A binder at this site has to cover exposed hydrophobic side chains on a β-sheet while also satisfying a cluster of positive charges and the polar backbone of a glycine-rich loop. The site belongs to a carboxypeptidase regulatory-like domain-containing protein from Streptomyces. Every structure and outcome here was predicted, and none was measured.

Target sequence: MADEIGAEALIIRGRVRDSLGVALPRAVVTLSGAGGGRHLVKTRSAEDGGFTVIAPTHGEYLLAAFSPQLGSQSVAVRLDGRPVEVEFHIDVPGVPGVVPET

Starting minibinder, 76 residues: SEEEEEELLRLLLRAGGSEEDFRALLRAIREGTTVTVTDKNGEKMTFTFDPEDPFALQLLIAFFEIELEELEEEEQ

Predicted structure:
């Protein structure tokens, strides 16, 4: 039947890139409650910058990505019955073309 | 929060850092500056913070949790 939609409804996926569009592998991605606080889920971005996290329930969350040398970005995410896609673009500090070594 | 700061200190010490590194990280978070710390393999990690990011501490905790998990996996 059409029951498989529920599992995808808890999925948040996307990519972590710098402000120049370059993928950032090994960035930390966390999911926490809407007000922040202790993270519920954590993962690391893949070689292509991709990440997937699965929330415990529907609701409002804060999704954050952290690349130590560049900094962090966070966005509010609402899971209400469909998967969410988020793309992070972490600012490169003042020097164009700075990329993490891989 | 004070609980998060204590967790970060515990994780940092397990990763080979020092209380000096801990205080440097907390200062960098508050001031929005860059800090370099050394892991237990002697490798340096540079962190840059946005002073307006209220979640920097939680992100550092997650970062070091993952680092420790990776270090423990390498030993096994």

In the starting model, the binder's third helix laid L59, F63 and I66 across the sheet and pointed E65, E69 and E70 at the target's basic cluster of R26, K42 and R44. The binder's second strand ran alongside target P68 and Q69.

## Variant 1

F55I+E65V was expected to be a weaker binder than the start. Loop residue F55 had rested on target G36 and L62, while E65 hydrogen-bonded to target H39 and paired with K42. Valine can form neither polar interaction, but the variant could not be placed reliably, leaving the cause uncertain.

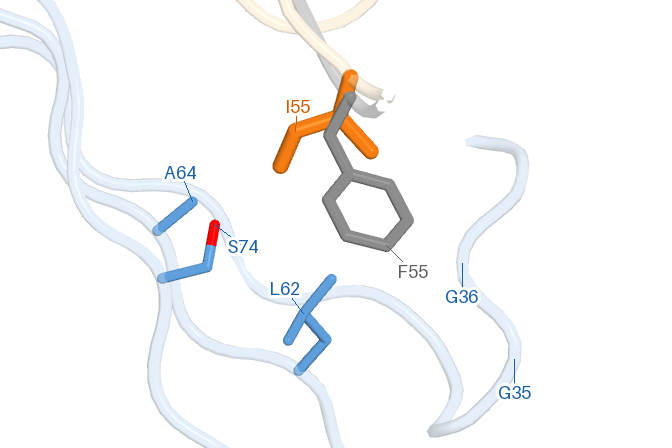
F55I near target G36 and L62, with the old side chain gray, the new one orange and target residues blue. The close-ups each come from a single predicted structure, whose polar contacts are dashed; some don't hold up in repeat predictions, and the text doesn't count them.

## Variant 2

F55V+I66L gave a stronger predicted binder. On the third helix, L66 kept isoleucine's contacts with target V28, K42 and T43 and also reached R44, whereas V55 only grazed target L62 and A64. Binder T48 and Q58 gained contacts too. Leucine's shape and helix preference may have helped, though neither substitution was tested alone. This became the running best.

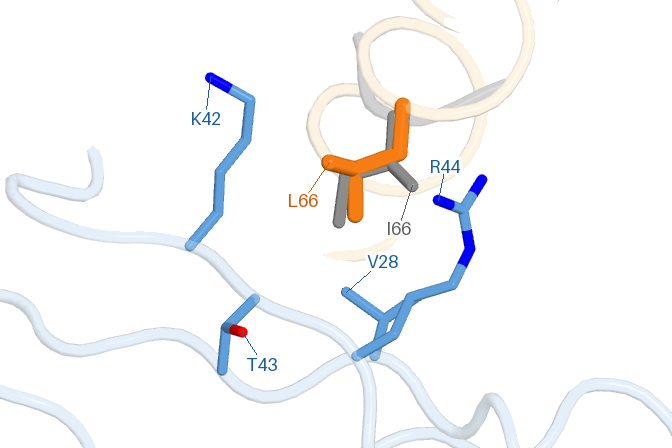
I66L among target V28, K42, T43 and R44.

## Variant 3

With E4Q+Q58T+A62N+E65L, a much weaker binder was expected, and no dependable binding geometry emerged. Binder E4 had been peripheral, but Q58, A62 and E65 all met target H39 from the third helix. Lost hydrogen bonds, crowding at position 62 or removal of E65's salt bridge to target K42 could each have contributed.

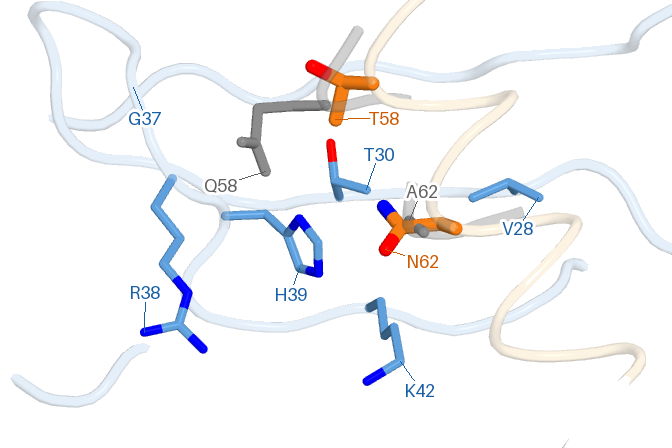
A62N and Q58T laid onto the earlier design's pose, near target G37, H39 and K42.

## Variant 4

Q58N+L60A was expected to bind about as well as the running best, and was not kept. The shorter N58 gave up hydrogen bonds to target H39 but found the backbone of G37. A60 withdrew from target F66, while binder V55 settled against target L62. These gains and losses may have cancelled.

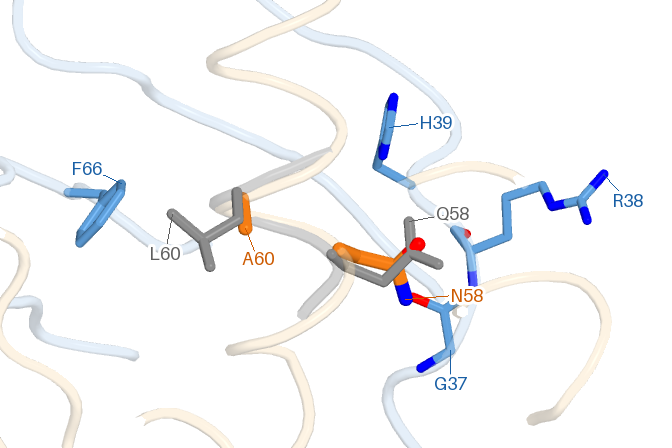
Q58N and L60A with target G37, R38, H39 and F66.

## Variant 5

A weaker binder was predicted for F47Y+T48S, both on the second strand. Y47 still lay against target F66 and P68, and S48 preserved the hydrogen bonds to the target backbone. Serine lacks threonine's methyl group, however, and contact with target L70 disappeared. The tyrosine hydroxyl may also have carried a cost.

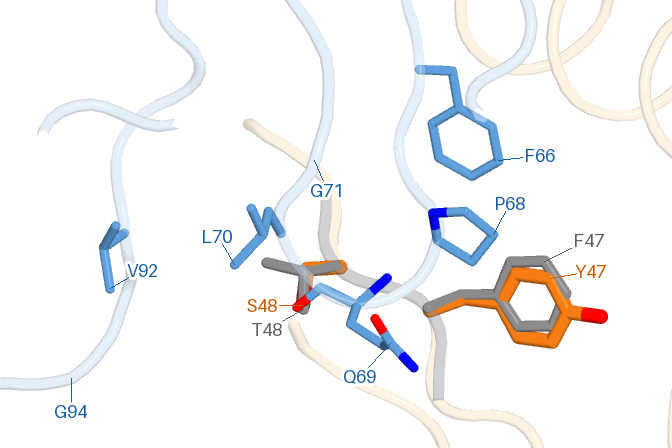
F47Y and T48S beside target F66, P68, Q69 and L70.

## Variant 6

Q58I+A62D+L66V+E69D was expected to be a far weaker binder. The original helix residues had engaged the target from G37 to R44, and their replacements yielded no trustworthy placement. Adding β-branched residues and aspartates, which suit helices less well, may have disturbed that whole face.

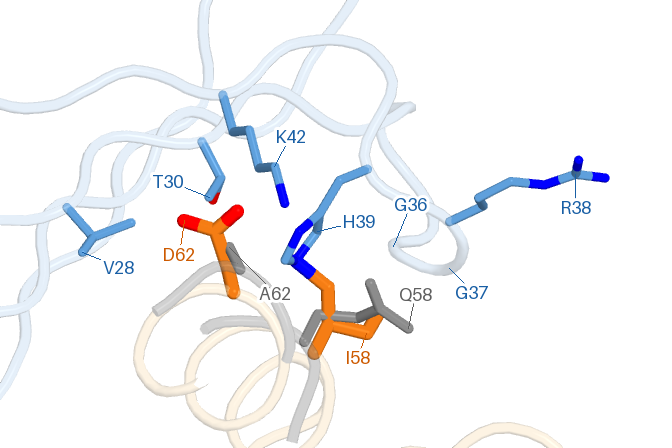
A62D and Q58I near target G37, R38, H39 and K42.

## Variant 7

F47I+E69Y came out as a weaker predicted binder. Neutral Y69 lost the salt bridge to target K42. I47 still touched target F66 but traded packing against P68 for a backbone hydrogen bond, while binder T48 lost its bonds to target P68 and Q69. Either disruption could explain the decline.

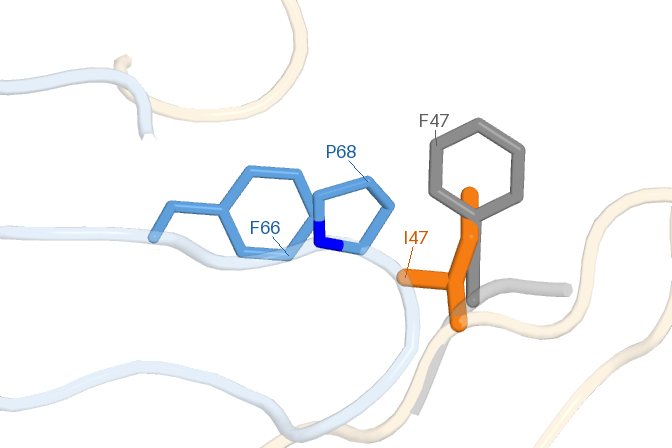
F47I beside target F66 and P68.

## Variant 8

For L59P+L66F, the expectation was a weaker binder. Both helix positions kept their partners, but binder D53 lost its hydrogen bond to target S72, and binder A62 parted from target H39. Proline, which lacks a backbone NH, may have distorted the helix, or the larger phenylalanine may have shifted it.

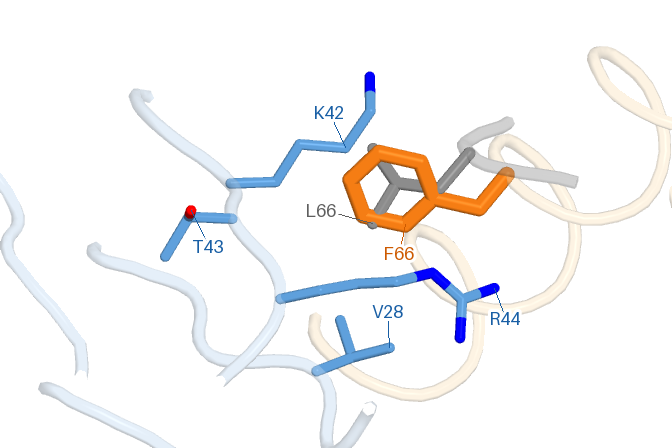
L66F among target V28, K42, T43 and R44.

## Variant 9

E69R+E70D was predicted to be a much weaker binder. D70 retained the salt bridges to target R26 and R44, whereas R69 replaced an attraction to target K42 with a like charge. Repulsion is a plausible cause, although binder Q58 also lost its hydrogen bonds to target H39.

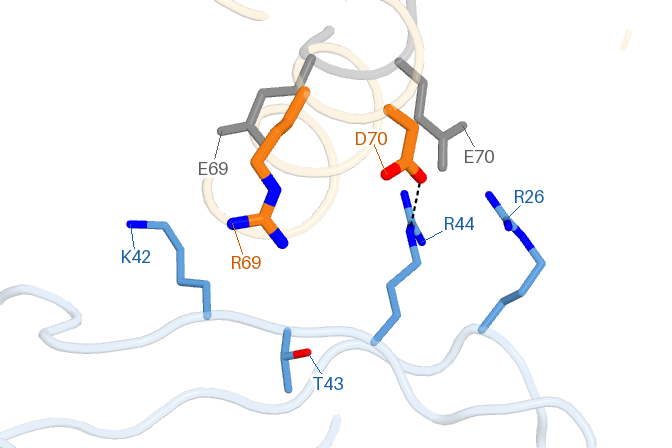
E69R and E70D with target R26, K42 and R44.

## Variant 10

E4D+P51A+V55Q+L59H was expected to be a stronger binder. Where valine had made little contact, Q55 lay against target G36, G37 and L62 and hydrogen-bonded to the G37 backbone. H59 left target T30 and A64 but stayed on F66 and bonded to S72. D4 only brushed target R38, and position 51 remained without lasting contact. The new polar pairings probably helped, though their effects were not separated. All four substitutions were carried forward.

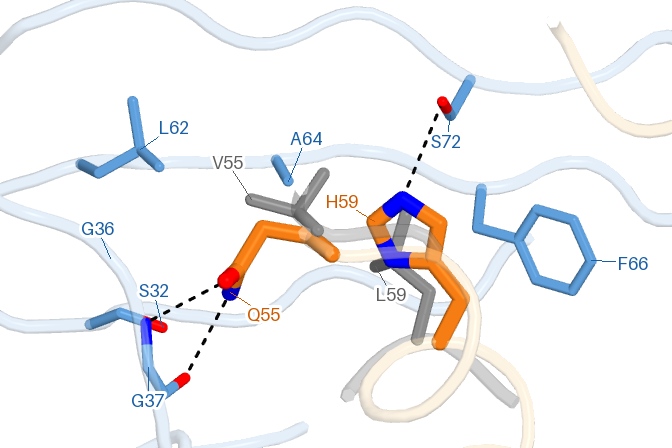
V55Q and L59H with target G36, G37, L62, F66 and S72.

## Variant 11

G17L+Q58N produced a stronger predicted binder and became the running best. N58 kept glutamine's contacts and added packing against target H39 and a hydrogen bond to its backbone, while binder I61 reached target R38. Loop position 17 had no persistent target contact before or after, though an indirect effect is possible. Asparagine had bonded differently in variant 4, suggesting that its fit depended on its neighbours.

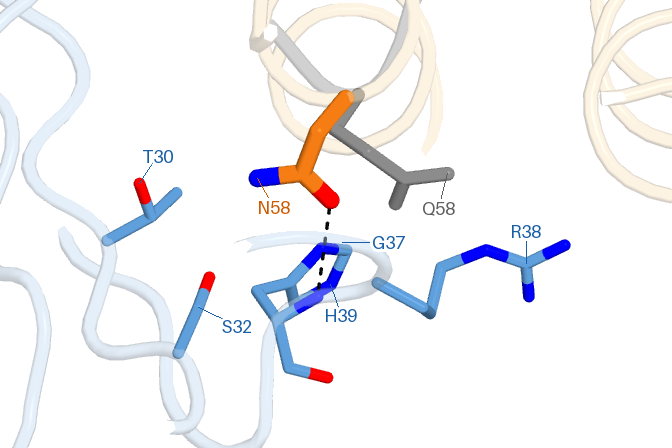
Q58N beside target G37, R38 and H39.

## Variant 12

A far weaker binder was expected from N58G+F63D. Glycine surrendered nearly all of position 58's hold on the target loop. D63 gained a salt bridge to target R44 but lost phenylalanine's contact with P68 and put a charge against hydrophobic V28. The new pairing apparently could not offset these costs.

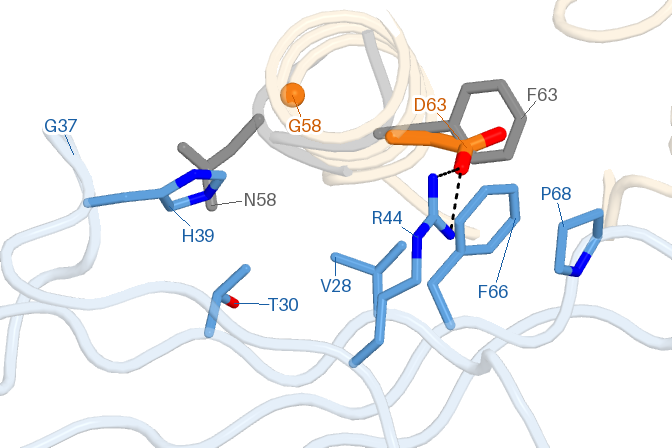
N58G and F63D with target V28, H39, R44 and P68.

## Variant 13

F47V+E69D made for a much weaker predicted binder. V47 still met target F66 but no longer P68, and D69 kept its charge yet lost the salt bridge to target K42. Both side chains seem to have been too short for their partners.

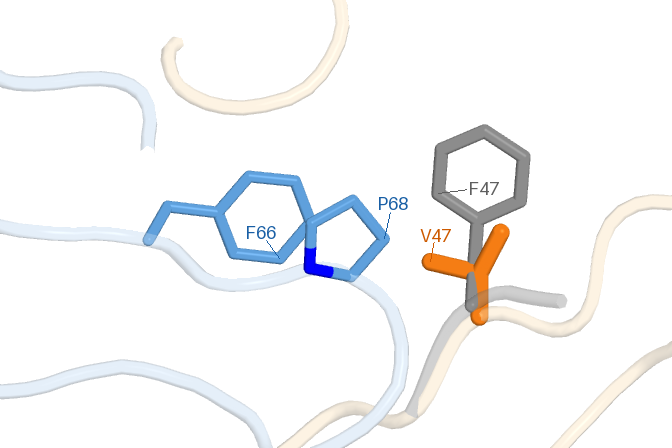
F47V beside target F66 and P68.

## Variant 14

F49W+L60V was expected to be a far weaker binder. Loop residue 49 stayed against target F66, while helix residue 60 lost only a marginal contact there. Binder T46 and I61 disengaged from target Q69 and R38, respectively. These modest changes do not readily explain so large a decline.

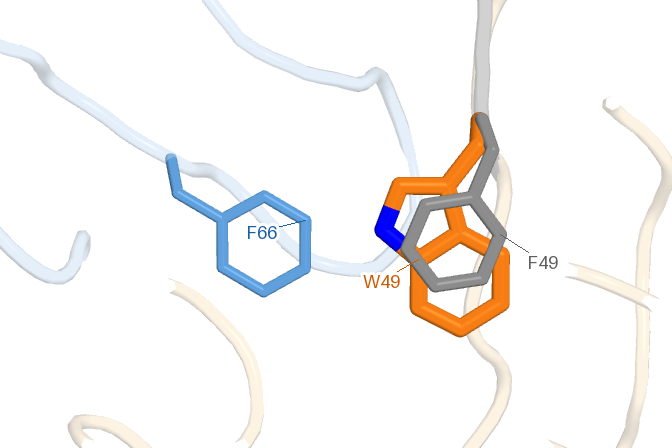
F49W beside target F66.

## Variant 15

With E3T+H59W, the prediction was a much weaker binder. W59 still touched target F66 and S72 but lost histidine's hydrogen bond, and binder T46, F49 and Q55 shed contacts, perhaps displaced by the larger ring. On the first helix, T3 lost only a glancing contact with target R38.

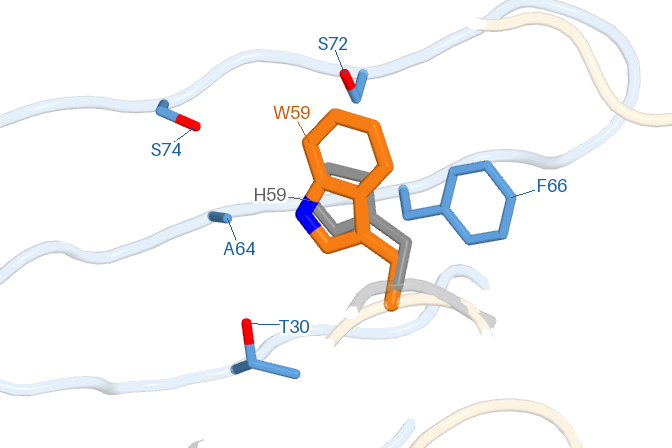
H59W among target T30, A64, F66 and S72.

## Variant 16

N58H+E70W was expected to be a weaker binder. H58 bonded to the backbone of target G37 instead of H39, and W70 forfeited the salt bridges to target R26 and R44. A neutral aromatic ring was probably a poor match for those arginines, though either substitution may have contributed.

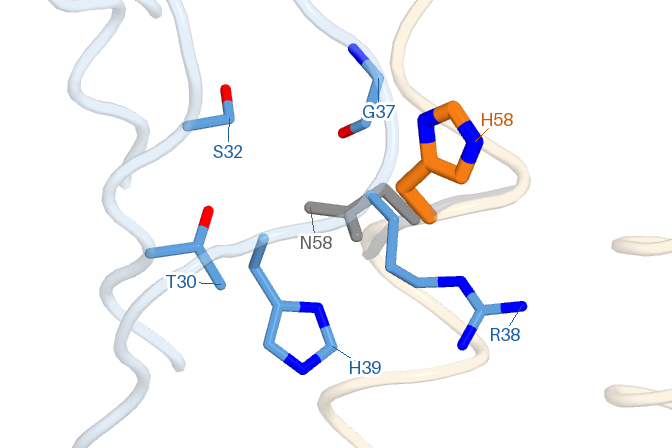
N58H beside target G37, R38 and H39.

## Variant 17

D4E+N58Q yielded a far weaker predicted binder. Each substitution restored a starting residue by adding a methylene group. E4 lost the salt bridge that D4 made with target R38 in the running best, Q58 only skimmed target G37 and H39, and binder Q55 lost hydrogen bonds to target S32 and G37. By this stage, the fit around the loop apparently depended on side-chain length.

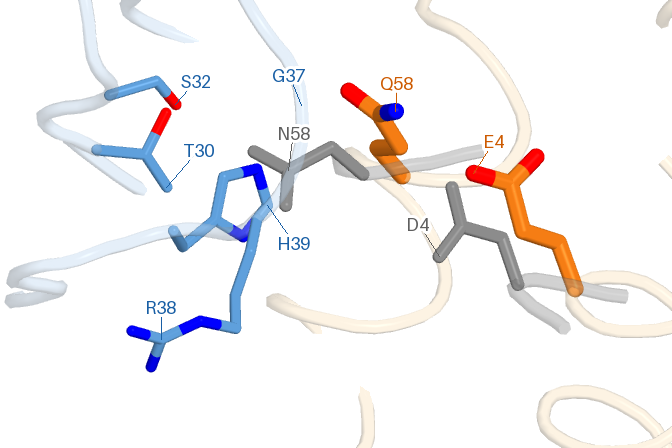
D4E and N58Q with target S32, G37, R38 and H39.

## The final design and what the target favors

Variant 11 was the overall best and was expected to be a far stronger binder than the start. It carried E4D+G17L+P51A+F55Q+Q58N+L59H+I66L, and its interface was modelled with confidence.

Final sequence: SEEDEEELLRLLLRAGLSEEDFRALLRAIREGTTVTVTDKNGEKMTFTFDAEDPQALNHLIAFFELELEELEEEEQ

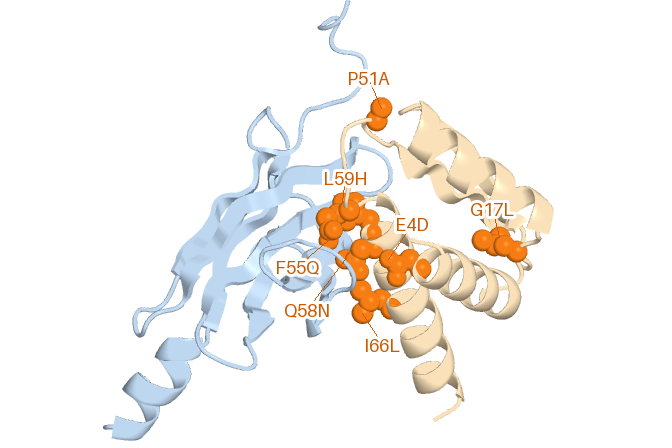
The final complex, with the target pale blue, the binder pale orange and side chains that differ from the start as orange spheres.

The predictions favored a hydrophobic centre, with binder F47 and F49 on target F66, and binder F63 and L66 on target V28. Alongside it, binder T48 bonded to the backbone of target P68 and Q69 and touched L70. Around that centre they favored polar residues of the right length: binder Q55 and N58 along the target's G36–H39 loop, binder D4 opposite target R38, and binder D53 and H59 at target S72. The basic cluster was matched by glutamates, with binder E65 and E69 at target K42, and binder E67 and E70 at the target's arginines.

Designs were predicted to fare worse when they removed the charge at binder positions 65, 69 or 70, shortened E69 or F47, enlarged F49, H59 or A62, put a charge at F63, or introduced proline or glycine into the third helix. Each of those substitutions came with others, so these cautions are inferences from combined changes.